The target was RelE, an addiction module toxin from unclassified Theionarchaea; the sequence used may be one domain of the protein. The site was a face of strands flanked by helices and loops, mixing hydrophobic and charged side chains.

Target sequence: MSYDLTFSALALKKLKKLDKRNALHILKKLEKIAHSPAHFLEPLRRINAYKVRAGDYRIIVECDHEQEILFVMTLGHRSAIYKEIQRFKI

Starting nanobody: EVKLVESGGGLVQPGGSLRLSCAASGSISSLKAMGWYRQTPGKQRDLVADIGRLGGAVYGDSVKGRFTISRDNTKNTVYLQMNSLKPEDTAVYYCYGQLGILKFYWGQGTQVTVSS

In silico complex, binder last:
């Protein structure tokens, strides 16, 4: 059974700024993860969230197993996502 | 079918604090995320904060470090703690609830005015 995929307003904004090829790649990866989340989620140390790899992109998600929701918090290129992860430490 | 009611707005001096609340009612079982936007007259809408069911929170750049969003799922209420307020934070603050990628409910807004 597939998890419901949803996006924060920030994640939607970032997704809309990507070229179509990269945006489609990310969306296809997220659909695959929603079908079987346990195999793709890498826990983050400082917050209750997970990192997902999609080519050169990284996606930060919250995974609610009780409600079966995959909530995309933010995303970005691997070179830039490090700064985003540090911002979640507060 | 979802109703959102904001409260807590008002007039405050620079450097002050306010706490906004937004209570959701109705068919809320499908409500996945909640958040805040703000609208200043003559300017584009500004994302303030968004929060998922487990507390995963994101913030607009202009409010990071000063505002904190939180959520009480037992009360279906989201809160925005606004500290170190500046005149540029003056706006109508709108609560929203997200049921899906393109399905949102919006509150009526609450005015926040930061002025001497």
């Amino acid at each position: 059974m597939s998890y419901d995929l949803t996006f924060s307003a920030l994640a939607l904004k970032k997704l809309k700024k990507l070229d179509k090829r990269n945006a489609l790649h990310i969306l296809k990866k997220l659909e695959k993860i929603a079908h079987s989340p346990a195999h793709f989620l890498e826990p983050l140390r400082r917050i209750n969230a997970y990192k997902v790899r999609a080519g050169d992109y990284r996606i930060i998600v919250e995974c609610d197993h009780e409600q079966e929701i995959l909530f995309v918090m933010t995303l970005g290129h691997r070179s830039a996502i490090y700064k985003e992860i540090q911002r979640f430490k507060i | 079918e979802v109703k959102l009611v904001e409260s807590g707005g008002g007039l405050v001096q620079p450097g002050g604090s306010l706490r906004l609340s937004c209570a959701a009612s109705g068919s809320i079982s499908s409500l996945k995320a909640m958040g805040w936007y703000r609208q200043t007259p003559g300017k584009q809408r500004d994302l303030v904060a968004d929060i998922g069911r487990l507390g995963g929170a994101v913030y607009g750049d202009s409010v990071k470090g000063r505002f904190t969003i939180s959520r009480d799922n037992t009360k279906n209420t989201v809160y925005l703690q606004m500290n170190s307020l500046k005149p540029e934070d003056t706006a109508v603050y709108y609560c929203y609830g997200q049921l899906g990628i393109l399905k949102f409910y919006w509150g009526q807004g609450t005015q926040v005015t930061v002025s001497s």

Residues are numbered sequentially along each chain, not by an antibody scheme. All structures and binding effects here, however plausible, were computed rather than measured.

## Candidate 1: R53N+V58Y

In the binder's CDR2, Arg53 formed a salt bridge with target Asp64, a backbone hydrogen bond to Glu62 and a contact with Gln67. Binder Val58 rested on target Leu10, Met73 and Phe88. According to the structural model, R53N+V58Y greatly decreased binding. No reliable pose emerged, and neither substitution could be blamed individually.

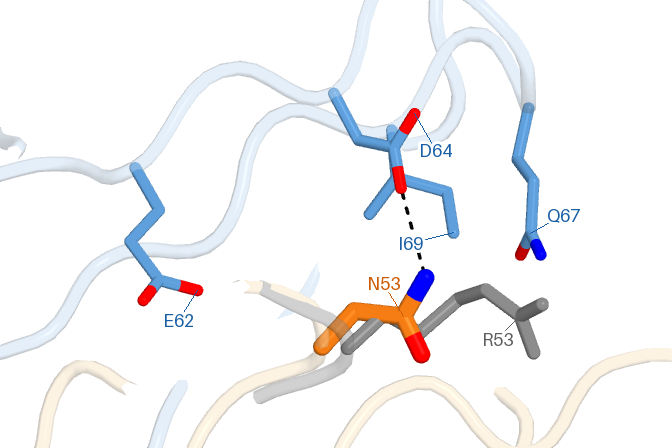
R53N near target Glu62, Asp64 and Gln67, with the old side chain gray, the new one orange and target residues blue. Dashes in these pictures mark polar contacts in a single prediction; the text goes by what most predictions agree on, which may be fewer bonds.

## Candidate 2: R53Y

R53Y alone replaced the arginine paired with target Asp64. This variant was predicted to perform worse than the starting design. Tyr53 kept the Glu62 and Gln67 contacts but lost the salt bridge, while binder Gln98 lost a hydrogen bond to target Thr6. Positive charge probably suited this acidic patch.

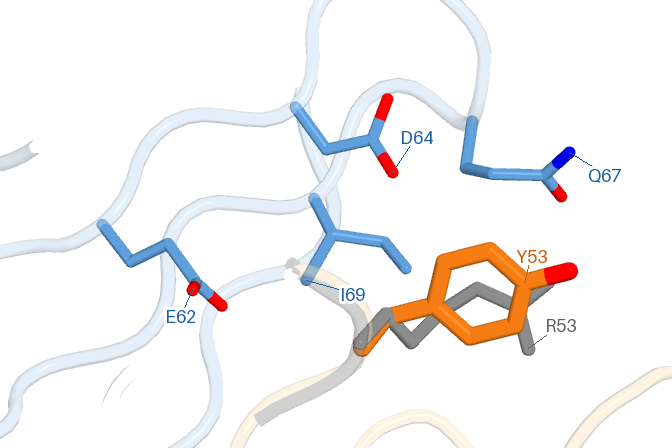
R53Y near target Glu62, Asp64 and Gln67.

## Candidate 3: V58Y+I101T

Binder Val58 lay on target Leu10, Met73 and Phe88, and Ile101 in CDR3 touched target Phe7. In the prediction, V58Y+I101T seemed favorable to binding, and it became the best design so far. Tyr58 contacted Leu10, Arg87 and Phe88, while Thr101 hydrogen-bonded to the Phe7 backbone and reached Leu12. Binder Ala57 also gained a backbone hydrogen bond with target Lys89. Either substitution, or both, could have been responsible.

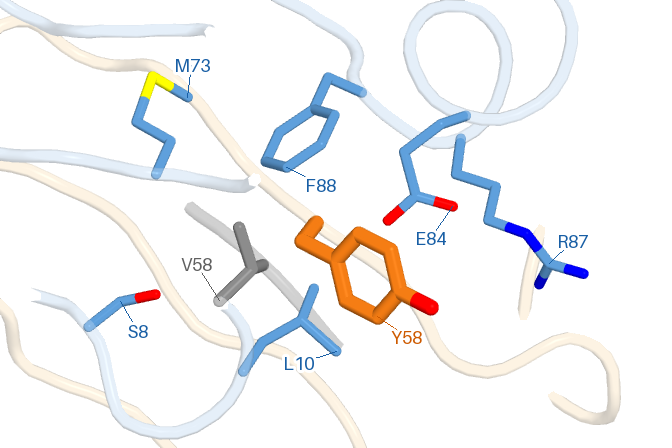
V58Y near target Leu10, Met73, Arg87 and Phe88.

## Candidate 4: A57V

Binder Ala57, in CDR2, was linked backbone to backbone with target Lys89. According to the model, A57V decreased binding. Val57 kept that bond and added packing against Lys89, so the contacts did not explain the decline.

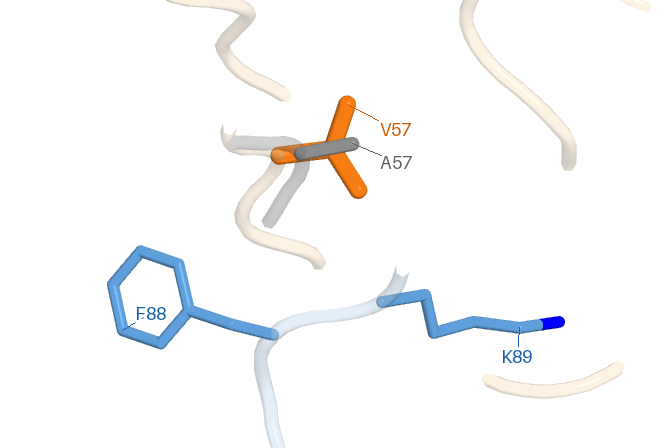
A57V near target Phe88 and Lys89.

## Candidate 5: G52L+G55R

In CDR2, Gly52 only grazed target Glu62, while Gly55 hydrogen-bonded to it through the backbone. The G52L+G55R variant was predicted to perform far worse than the best design so far. It had no dependable pose. Glycine permits tight turns, and either larger residue may have distorted the loop.

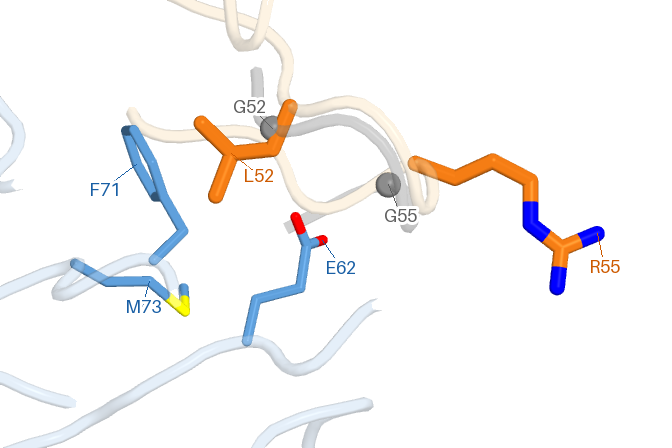
G52L+G55R near target Glu62, Phe71 and Met73.

## Candidate 6: L54S

Leu54 of CDR2 lay against target Asn48, Glu62 and Asp64, with a backbone hydrogen bond to Glu62. L54S appeared highly unfavorable to computed binding. The model could not place this binder with confidence. Small, polar serine probably covered too little of the surface that leucine had filled.

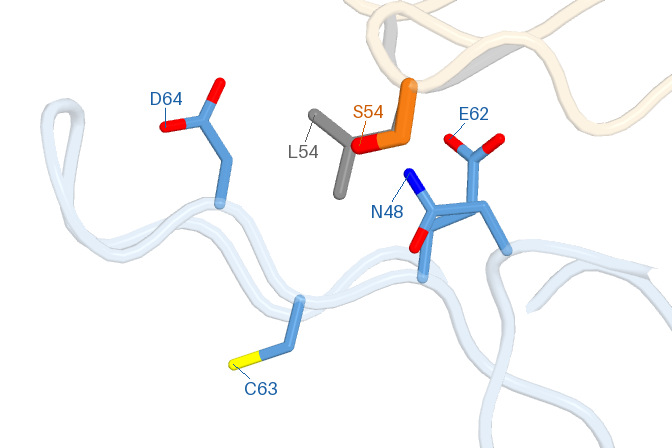
L54S near target Asn48, Glu62 and Asp64.

## Candidate 7: L54F

L54F put an aromatic ring in place of the same leucine, beside target Asn48, Glu62 and Asp64. The model indicated that binding was essentially unaffected, and Leu54 stayed. Phe54 added target Cys63 to its contacts, but binder Gly55 and Gly56 lost their hydrogen bonds to Glu62. Gains and losses may have canceled.

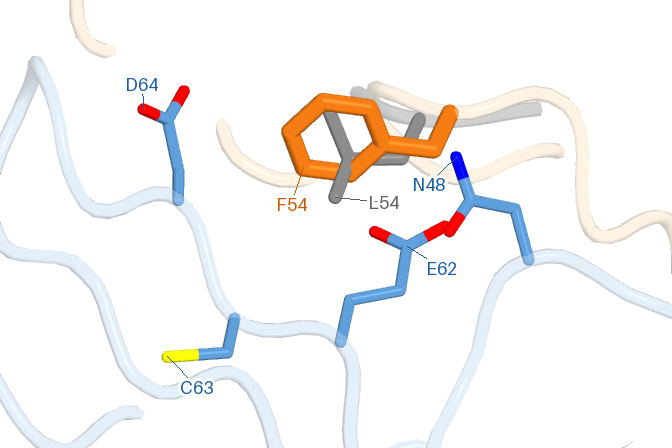
L54F near target Asn48, Glu62, Cys63 and Asp64.

## Candidate 8: G56A

Gly56 of CDR2 made a backbone hydrogen bond to target Glu62. The G56A variant was predicted to outperform the best design so far and replaced it. Ala56 kept the bond and packed against Glu62 and Met73, while binder Tyr58 gained contact with target Thr74 and a hydrogen bond to Glu84. The added methyl group likely filled a small gap.

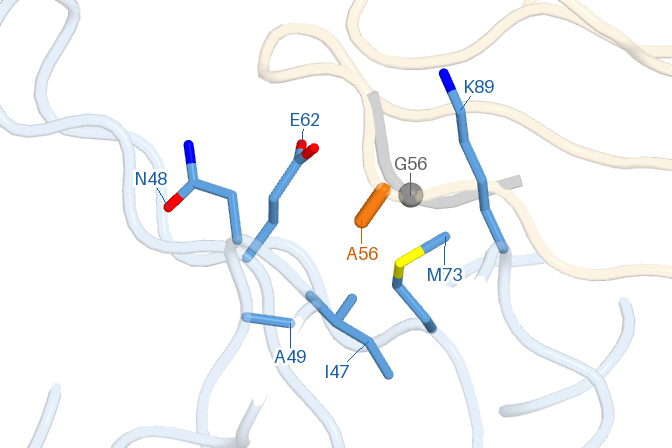
G56A near target Asn48, Glu62 and Met73.

## Candidate 9: L102P

Leu102 of CDR3 only brushed target Leu12. Placed in the best design so far, L102P seemed strongly unfavorable to predicted binding. Pro102 made no lasting target contact, and binder Tyr58 lost its packing on target Glu84. Proline restricts the backbone and lacks an amide hydrogen, so it may have reshaped CDR3.

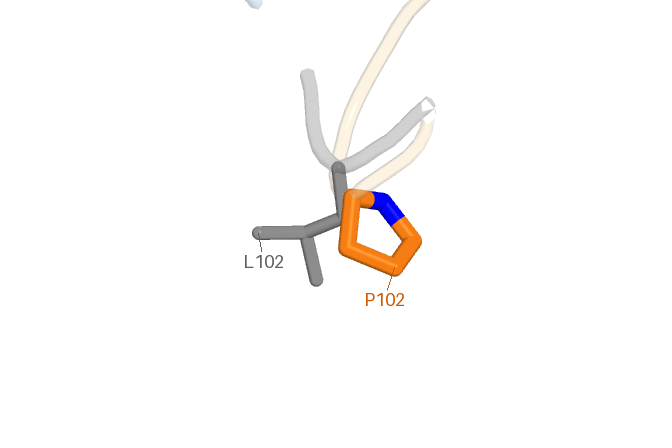
L102P, with the old binder laid onto the new pose and no target residue close enough to draw.

## Candidate 10: Y58R+T101E

Binder Tyr58 touched target Leu10, Thr74 and Phe88 and hydrogen-bonded to Glu84 and Arg87. Binder Thr101 bonded to the target's Phe7 backbone and touched Leu12. According to the model, Y58R+T101E sharply decreased binding. No convincing pose was found. Both substitutions brought charge to partly hydrophobic surroundings, and either may have been costly.

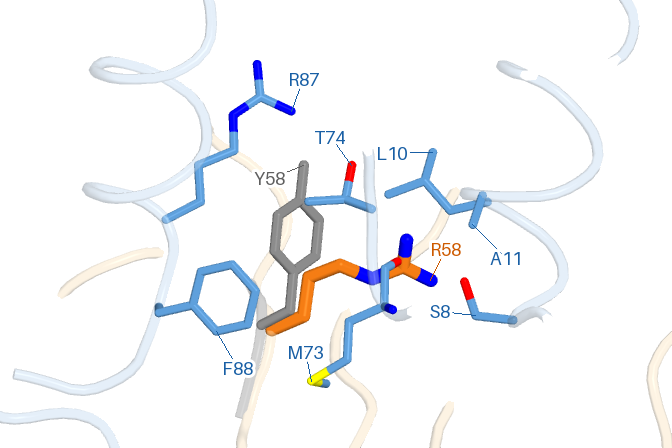
Y58R near target Leu10, Thr74, Arg87 and Phe88, with the variant laid onto the earlier design's pose.

## Candidate 11: L54A

Binder Leu54 now rested on target Glu62 and Asp64. The L54A variant was predicted to perform far worse than the best design so far. Ala54 kept the backbone bond to Glu62 and touched Asn48, but no longer reached Asp64. Together with the serine result, this suggested that the position needed bulk.

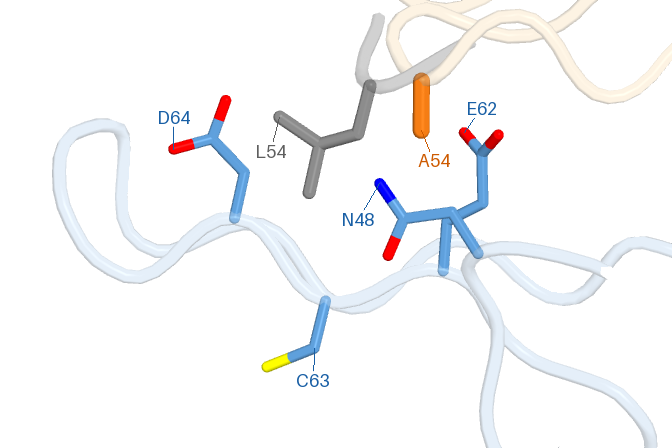
L54A near target Asn48, Glu62 and Asp64.

## Candidate 12: A56E

Binder Ala56 sat against target Glu62 and Met73. In the prediction, A56E seemed very unfavorable to binding. No trustworthy pose resulted. Glutamate was probably too large for the space, and its charge may also have repelled Glu62.

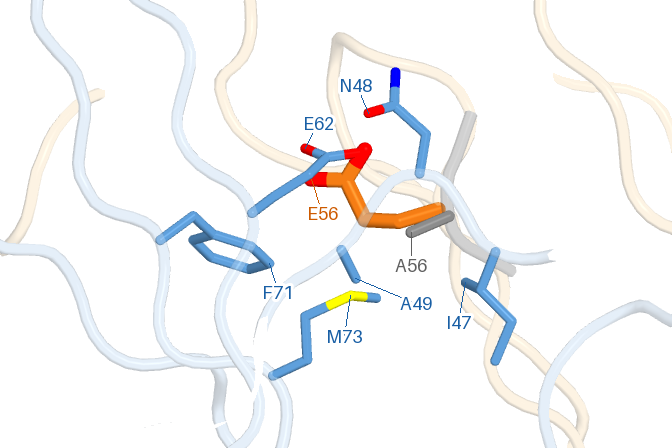
A56E near target Glu62, Phe71 and Met73, with the variant laid onto the earlier design's pose.

## Candidate 13: A56Q+Y59K

Binder Ala56 contacted target Glu62 and Met73, while Tyr59, also in CDR2, packed on target Lys89 and shared a backbone hydrogen bond with Arg87. According to the model, A56Q+Y59K greatly decreased binding. Gln56 reached Asn48, but Lys59 scarcely met Arg87 or Lys89, and binder Gly55 and Tyr58 each lost a hydrogen bond. Crowding at position 56 or charge repulsion at 59 could have been the cause.

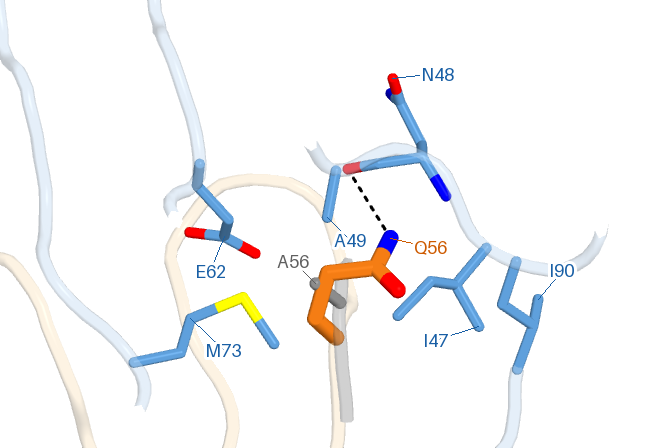
A56Q near target Asn48, Glu62 and Met73.

## Candidate 14: Y58F

Y58F removed the hydroxyl from binder Tyr58, which hydrogen-bonded to target Glu84 and Arg87. This variant was predicted to perform worse than the best design so far. Phe58 still packed on Leu10, Thr74, Arg87 and Phe88 but lost both bonds, suggesting that the hydroxyl contributed alongside the ring.

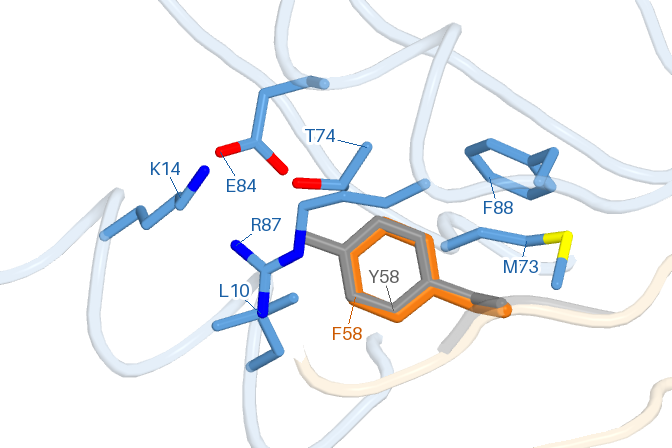
Y58F near target Leu10, Glu84, Arg87 and Phe88.

## Candidate 15: D50M

Asp50 of CDR2 made only glancing contact with target Ser8, Phe71 and Met73. D50M appeared highly favorable to predicted binding and became the best design so far. Met50 packed against all three, and binder Ala56 gained contact with target Phe88. Burying a carboxylate is costly, so flexible, nonpolar methionine probably suited this largely hydrophobic patch much better.

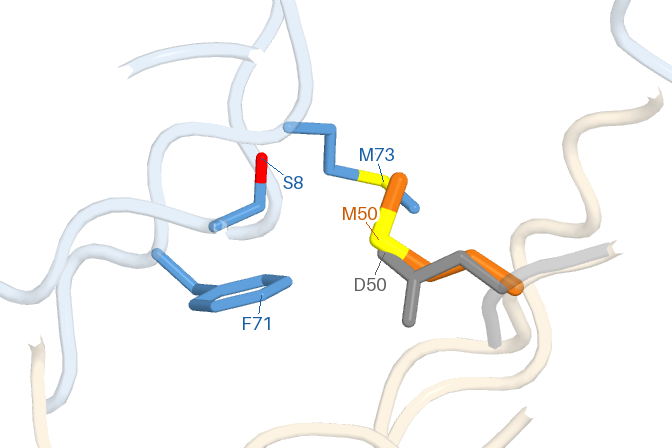
D50M near target Ser8, Phe71 and Met73.

## Candidate 16: A56Y

Binder Ala56 now nestled among target Glu62, Met73 and Phe88. According to the model, A56Y sharply decreased binding. Tyr56 reached Ala49 but lost the Phe88 contact and the backbone bond to Glu62. The ring probably pushed the loop out of position.

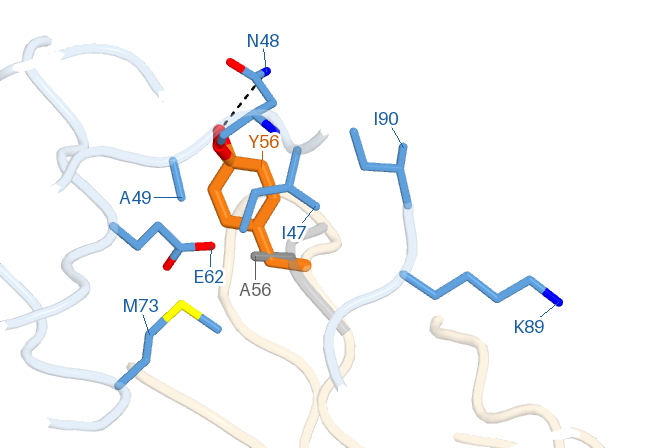
A56Y near target Ala49, Glu62 and Met73.

## Candidate 17: L54I

Binder Leu54 packed on target Glu62 and Asp64 and hydrogen-bonded to Glu62. The L54I variant was predicted to perform on par with the best design so far, which was retained. Ile54 made the same contacts, suggesting that size mattered more than branching.

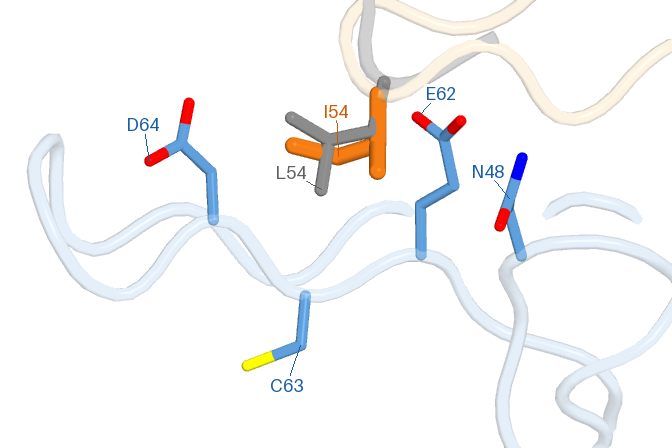
L54I near target Asn48, Glu62 and Asp64.

## What the target wanted

The best design overall was candidate 15, carrying D50M+G56A+V58Y+I101T. It had a confidently modelled interface and was predicted to bind far better than the starting nanobody.

Final sequence: EVKLVESGGGLVQPGGSLRLSCAASGSISSLKAMGWYRQTPGKQRDLVAMIGRLGAAYYGDSVKGRFTISRDNTKNTVYLQMNSLKPEDTAVYYCYGQLGTLKFYWGQGTQVTVSS

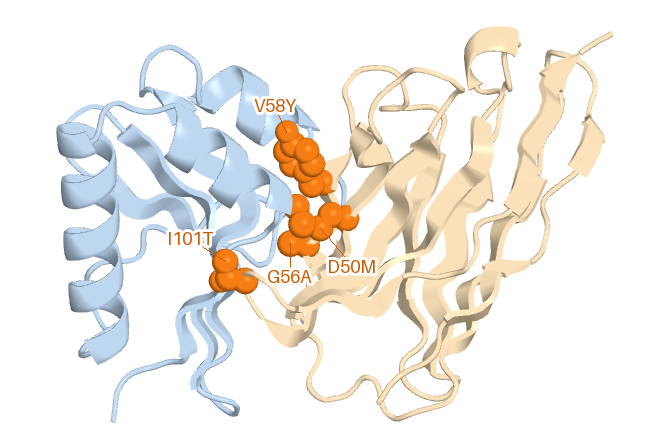
The final complex, with the target pale blue, the binder pale orange and side chains that differ from the start as orange spheres.

CDR2 carried most of the modelled interface, with binder residues 53 to 56 hydrogen-bonding to target Glu62 through their backbone. The predictions favored methionine at binder position 50 against target Phe71 and Met73, arginine at 53 beside Asp64, and a bulky hydrophobic residue at 54. They favored alanine at 56 and, at 58, a tyrosine that could both pack on Leu10 and Phe88 and bond to Glu84. Binder Thr101 bonded to the target's Phe7 backbone, though its benefit was never isolated. Binder Lys32 formed a salt bridge with target Asp4 but was never varied.

The predictions argued against small residues at binder position 54, large ones at 56, valine at 57, proline at 102 and loss of the charge at 53. Replacing Gly52 and Gly55, or adding charge at 58, 59 or 101, also fared poorly, though only in paired substitutions.